An isoleucine on a loop, flanked by two aspartates on one side and a proline on the other, marks our site on the target, a DUF370 domain-containing protein from Bacillota. The binder is a nanobody, numbered sequentially rather than by an antibody scheme. All structures here are modelled, so every effect on binding is a prediction, not a measurement.

Target sequence: MFIHLSNNESVSEKNIVGIFNLETASMQSDTREFLKQKQKELRTVSLGDDIPEAFVLCDDEYAETVYFTCISAKALAKRGQKAL

Starting nanobody: QVQLVESGGGVVQTGDSLMLSCTVSGHTSGIGSAGWFRQTPRKQREFVAAIRLSDGSAIYGNSVKGRFTVSRDNAKNMVYLRMNSLKPEDTAVYFCAVSSTSNIGPNFYYLADYWGQGTQVTVSS

A model of the two together, with the target as the first chain:
Amino acid sequence: MFIHLSNNESVSEKNIVGIFNLETASMQSDTREFLKQKQKELRTVSLGDDIPEAFVLCDDEYAETVYFTCISAKALAKRGQKAL
Amino acid sequence: QVQLVESGGGVVQTGDSLMLSCTVSGHTSGIGSAGWFRQTPRKQREFVAAIRLSDGSAIYGNSVKGRFTVSRDNAKNMVYLRMNSLKPEDTAVYFCAVSSTSNIGPNFYYLADYWGQGTQVTVSS
Repeated sequence: MFIHLSNNESVSEKNIVGIFNLETASMQSDTREFLKQKQKELRTVSLGDDIPEAFVLCDDEYAETVYFTCISAKALAKRGQKAL
Repeated sequence: QVQLVESGGGVVQTGDSLMLSCTVSGHTSGIGSAGWFRQTPRKQREFVAAIRLSDGSAIYGNSVKGRFTVSRDNAKNMVYLRMNSLKPEDTAVYFCAVSSTSNIGPNFYYLADYWGQGTQVTVSS
């Protein structure tokens, strides 16, 4: 099953390690340093044209990738449940 | 330690131009990118522009693209925002920020290392 992170980007649910609210998660210094390191490694993807609401950590056969999305963490979590 | 001071804000009329300056002082050698954000009365915070200091590459928020230009003067440790064709919707407190990374984009908001105090821009009809 795939979850849409934007109009043009979706990821396999099985590759999702976590979905994080950026406002609250970025209050933790370990989280900010993790995100900075991923950005230095060129392992981040910005989806949308404004300040993101959430990030999605994905782990596939190649590497971890962080997706920044303007869709809230709550809304993304609901998309993962829609196949009921 | 780095300090940022915005200047150049004020009250202008619809259609006017204005240039904001961000003076970056302190230990600046590790800074790779700079950006501008704004907080409007109607929205929390909005991405305006960001620039990679090494090559001047820039990205803009959709609401300002084509009207605003971000630039830098590395010799003076200055970052600028030229705002043309100003609209009442551009009324906001404008903040500059810098990051040790050289990547740019709206996620810069969460990765910036230092922030300025902000400067008010008010656009009258």

That isoleucine is the target's I51. The binder's framework residues F37, F47 and N62 meet its loop, while CDR3 spans the loop, the target's helices and its strand residue F68. Every edit below falls in CDR3, and each mutant is compared with the parent, the best design so far.

## Mutant 1: position 107

Q: How would binding shift if the binder took on N107F?

A: It would probably not shift, so the parent stays. N107 hydrogen-bonds to target Q39 and rests against P52 and F68. Phenylalanine gives up the bond but packs against all of these and target S46, plausibly an even trade.

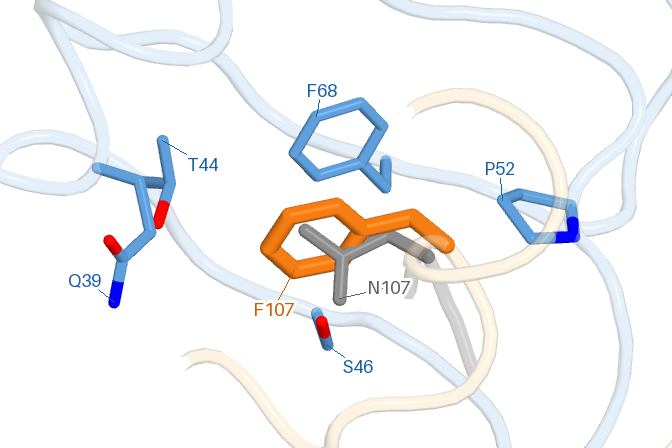
N107F near target Q39, S46, P52 and F68, with the old side chain gray, the new one orange and the target's residues blue. The close-ups each come from a single predicted structure, whose polar contacts are dashed; some don't hold up in repeat predictions, and the text doesn't count them.

## Mutant 2: positions 100 and 110

Q: Should S100N with Y110R be avoided?

A: Yes, predicted binding drops, and we keep the parent. S100 has no steady contact, whereas Y110 lies against target L22, S26, I51 and P52 and hydrogen-bonds to the P52 backbone. Arginine may suit that largely nonpolar patch poorly, but the mutant has no reliable modelled placement and the edits cannot be separated.

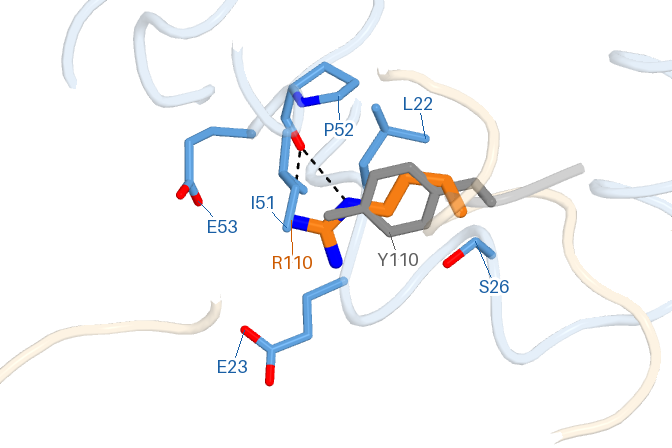
Y110R beside target L22, S26, I51 and P52.

## Mutant 3: position 108

Q: Is the F108L variant a stronger binder than the parent, or a weaker one?

A: A stronger one, by prediction, and it becomes the parent. Neither side chain steadily touches the target, so contacts do not explain the gain. Leucine may suit the shape of CDR3 better.

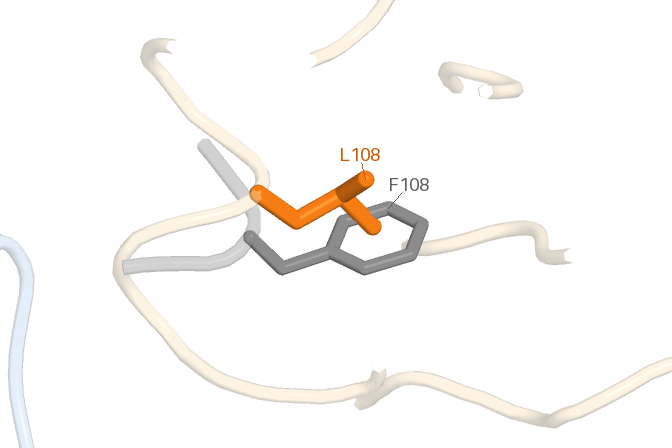
F108L, with no target residue close enough to draw.

## Mutant 4: positions 109 and 111

Q: Is the interaction likely to be reinforced by Y109F with L111A?

A: No, it is likely to be badly undermined, and both edits are dropped. F109 still meets target I51, but where L111 leans on target L35 and K36, alanine only grazes K36. That lost packing is the natural suspect, though neither edit is tested alone.

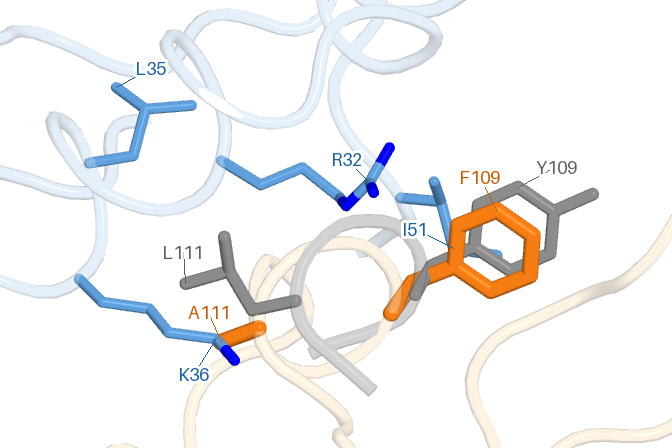
L111A and Y109F with target R32, L35, K36 and I51.

## Mutant 5: position 110

Q: Does Y110V improve binding?

A: No, it makes predicted binding worse, so tyrosine stays. Valine reaches only target L22, losing S26, I51, P52 and the backbone hydrogen bond. Binder D113 also ends up near the like-charged target E33. A short hydrophobic side chain apparently cannot span this patch.

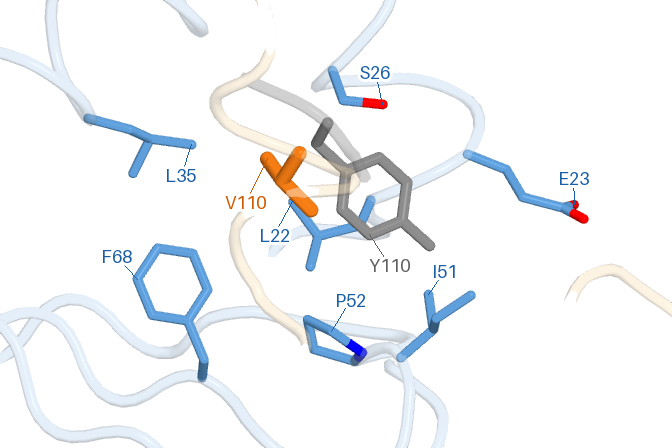
Y110V among target L22, S26, I51 and P52.

## Mutant 6: position 106

Q: Is the P106L variant a weaker or stronger partner?

A: Weaker, the prediction suggests, and the parent stands. Leucine lies against target D49 and D50 just as proline does, but binder F47 loses its backbone hydrogen bond to D50. Proline restricts the backbone and may hold CDR3 in a useful shape.

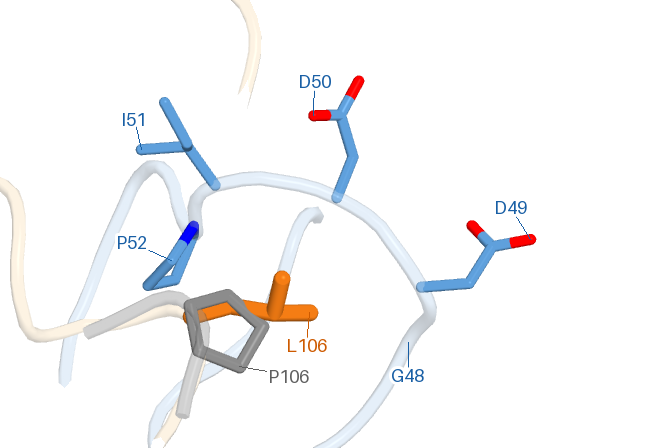
P106L next to target D49, D50 and I51.

## Mutant 7: position 111

Q: How would binding shift with L111D?

A: It would probably stay about the same, so leucine remains. Packing against target L35 and K36 gives way to a salt bridge and a backbone hydrogen bond with K36. Pairing with the lysine's charge seems to repay the lost hydrophobic contact.

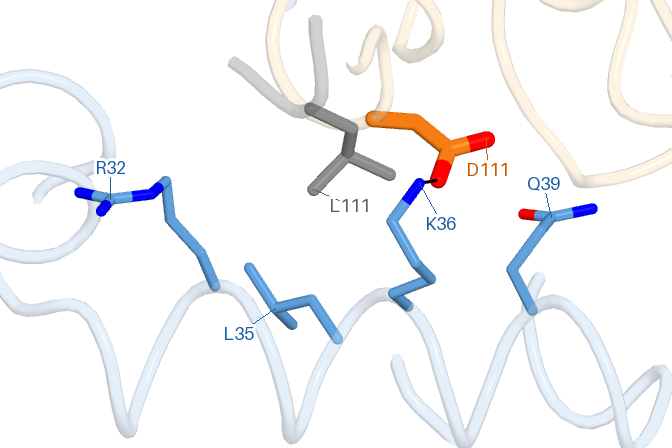
L111D facing target R32, L35 and K36.

## Mutant 8: positions 106 and 110

Q: Should P106K with Y110Q be avoided?

A: Yes, binding is expected to fall, and neither is kept. K106 adds a hydrogen bond to the backbone of target D49, but binder N62 loses its hold on D49. Q110 keeps the bond to target P52 yet no longer reaches I51. Either edit could be responsible.

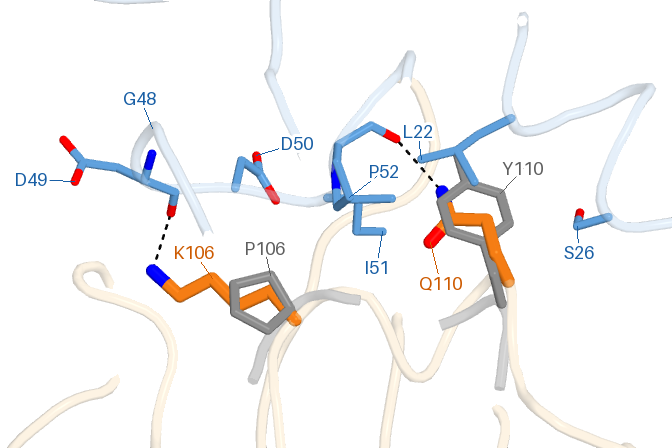
Y110Q and P106K with target L22, D49, D50, I51 and P52.

## Mutant 9: positions 103, 107 and 109

Q: Which better describes the variant with N103F, N107V and Y109W: stronger than the parent, or weaker?

A: Stronger, as modelled, and all three edits enter the parent. F103 loses a hydrogen bond to target Q39 but still lies against it, V107 stays on target P52 and F68, and W109 stays on target I51. Binder P106, Y110 and L111 gain contact with target I51, E23 and R32, respectively. CDR3 may sit more snugly, though no single edit can take the credit.

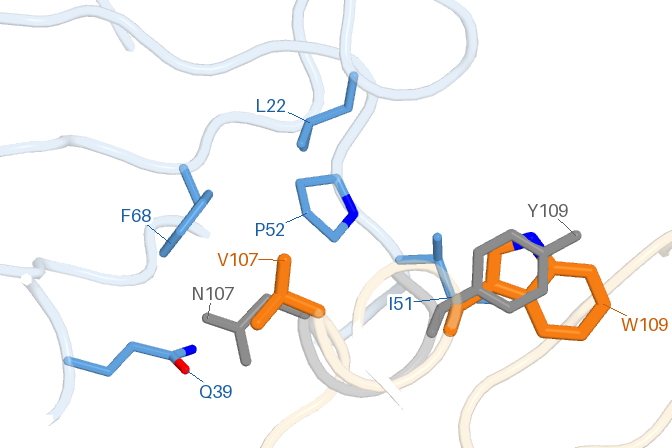
N107V and Y109W with target Q39, I51, P52 and F68.

## Mutant 10: positions 107 and 108

Q: Are V107N and L108F together likely to reinforce the interaction?

A: No, they likely weaken it greatly, and the parent holds. N107 regains a hydrogen bond to target Q39, F108 has no steady contact, and binder P106 slips off target I51. Since F108L helped on its own, undoing it probably explains part of the loss.

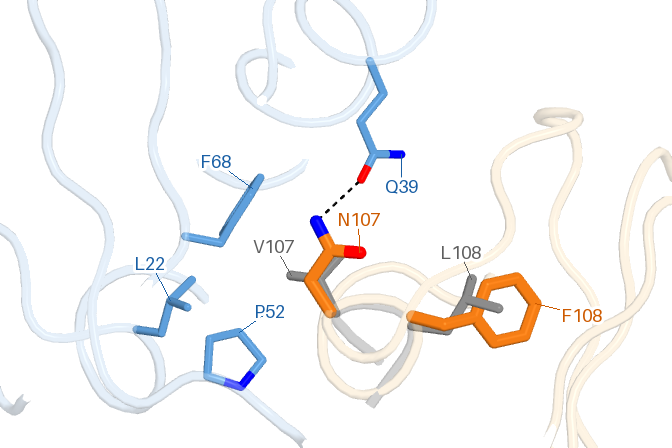
V107N and L108F near target Q39, P52 and F68.

## Mutant 11: positions 106 and 111

Q: Does P106L with L111D improve binding?

A: No, predicted binding is far worse, and we discard both. In the parent, P106 meets target D50 and I51, and L111 meets target R32, L35 and K36. The mutant cannot be placed with confidence. P106L already hurt alone, and aspartate's earlier neutrality may not transfer to this parent.

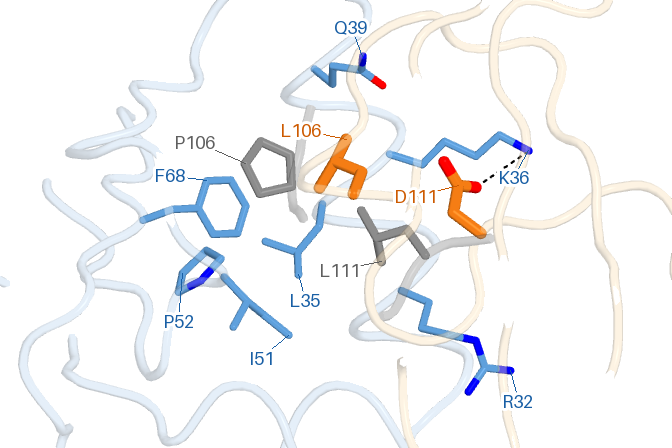
L111D and P106L with target R32, L35, K36 and I51.

## Mutant 12: positions 106, 107 and 111

Q: Is the variant with P106F, V107L and L111N a weaker or stronger partner?

A: Much weaker, according to the prediction, so the parent is unchanged. The edits replace side chains touching the target's loop, strand and helix all at once. With the mutant's position uncertain, we have no new contacts to read.

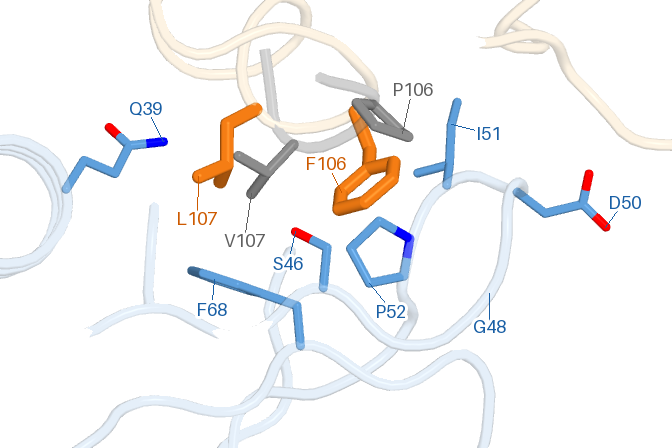
P106F and V107L near target D50, I51, P52 and F68.

## Mutant 13: position 106

Q: How would binding shift if the binder took on P106Y?

A: It would likely weaken sharply, so proline stays. Tyrosine keeps target D50 and I51 and adds packing and a hydrogen bond to the backbone of D49, while binder N62 loses D49. Extra contacts evidently do not make up for proline, perhaps because its compact, rigid ring matters more.

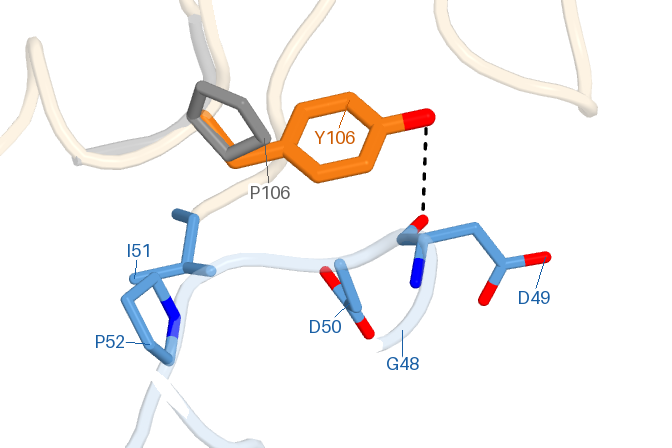
P106Y against target D49, D50 and I51.

## Mutant 14: positions 102, 103 and 107

Q: Should the combination of S102D, F103V and V107P be avoided?

A: Yes, predicted binding drops steeply, and none is kept. Position 102 has no steady contact either way, and V103 still touches target Q39. P107 retains target F68 but loses P52, and binder N62 leaves target D49. A second proline beside P106 may distort CDR3, though it is not tested alone.

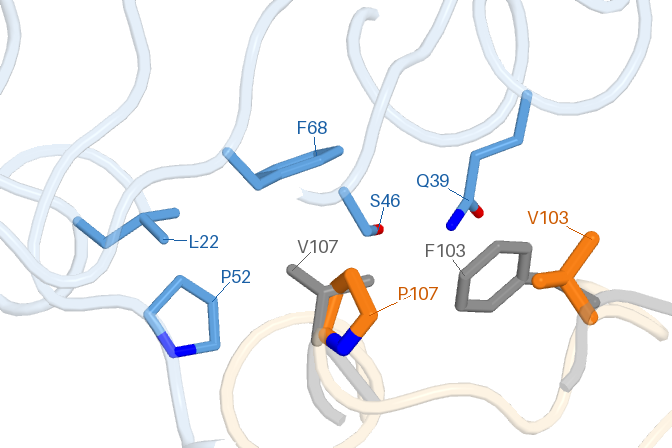
V107P and F103V with target Q39, P52 and F68.

## Mutant 15: positions 103, 106 and 107

Q: Is the variant with F103L, P106D and V107Y stronger or weaker than the parent?

A: It is predicted to be far weaker, and is set aside. No dependable arrangement emerges to compare with the parent's. Replacing proline with an acid beside target D49 and D50 could cause repulsion, but the other edits may contribute.

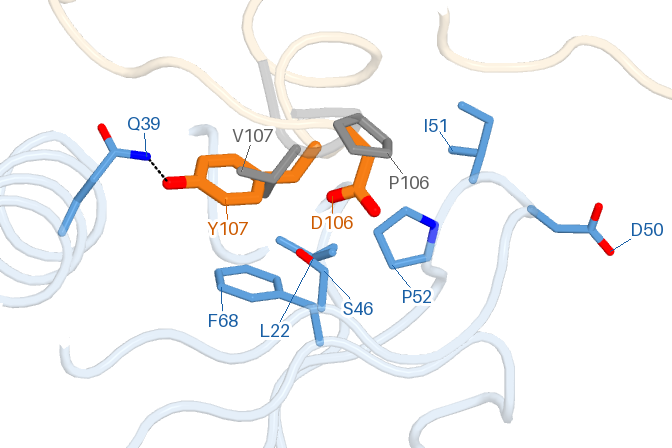
V107Y and P106D near target D50, I51, P52 and F68.

## Mutant 16: position 111

Q: Is the interaction likely to be reinforced by L111Y?

A: No, it is likely to be severely undermined, and leucine stays. Tyrosine keeps target L35 and K36, hydrogen-bonds to the L35 backbone and reaches target F68, but loses R32. The ring may be too bulky for a spot that accepts leucine and, earlier, aspartate.

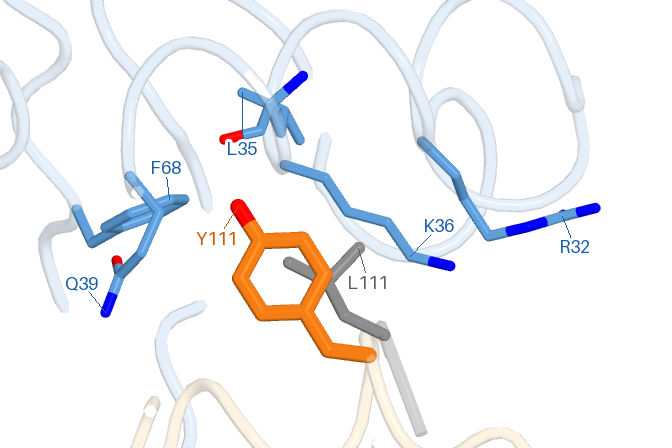
L111Y among target R32, L35, K36 and F68.

## Mutant 17: positions 99 and 103

Q: Does S99G with F103S improve binding?

A: Yes, by prediction, and both edits are kept. Position 99 makes no steady contact before or after. S103 adds a hydrogen bond to target Q39, while binder T101 now bonds to Q39 and touches target K40, and binder F47 packs against target D50. Smaller residues may let CDR3 settle against the helix, but their shares cannot be separated.

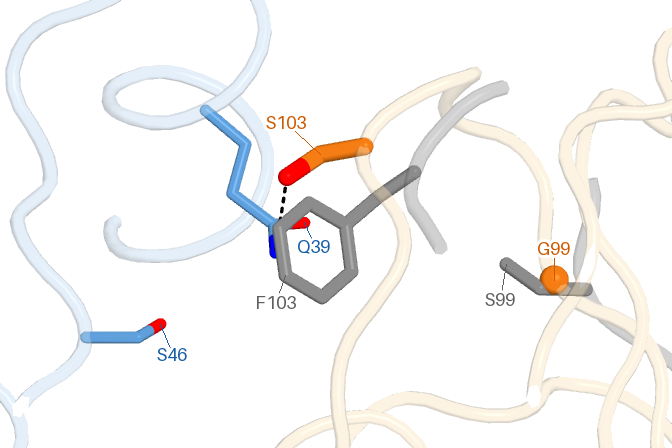
F103S and S99G near target Q39 and S46.

## What the target wants

Mutant 17 is the best design overall, carrying S99G, N103S, N107V, F108L and Y109W. It has a confidently modelled interface and is predicted to bind far better than the starting nanobody.

Final nanobody: QVQLVESGGGVVQTGDSLMLSCTVSGHTSGIGSAGWFRQTPRKQREFVAAIRLSDGSAIYGNSVKGRFTVSRDNAKNMVYLRMNSLKPEDTAVYFCAVGSTSSIGPVLWYLADYWGQGTQVTVSS

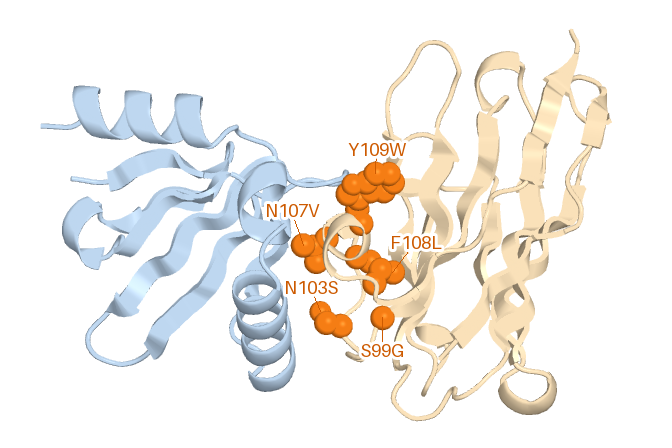
The whole final complex, with the target pale blue, the binder pale orange and side chains that differ from the start as orange spheres.

The predictions favor surrounding the target's I51 and P52 with nonpolar surface. Binder Y110 spans from target L22 to P52 and bonds to its backbone, W109 and framework F37 cover I51, and V107 meets P52 and F68. Proline is preferred at binder position 106, and leucine over phenylalanine at 108, despite its lack of steady contact.

Along the target's helix, they favor a medium-sized side chain at binder position 111, with leucine retained against R32, L35 and K36. Small polar residues, T101 and S103, bond to target Q39, though their individual worth is untested. Binder D113 and R45 form salt bridges with target K36 and E23, respectively.

The predictions argue against replacing binder P106, shortening Y110 or putting a bulky ring at 111, even when the substitution brings a new hydrogen bond.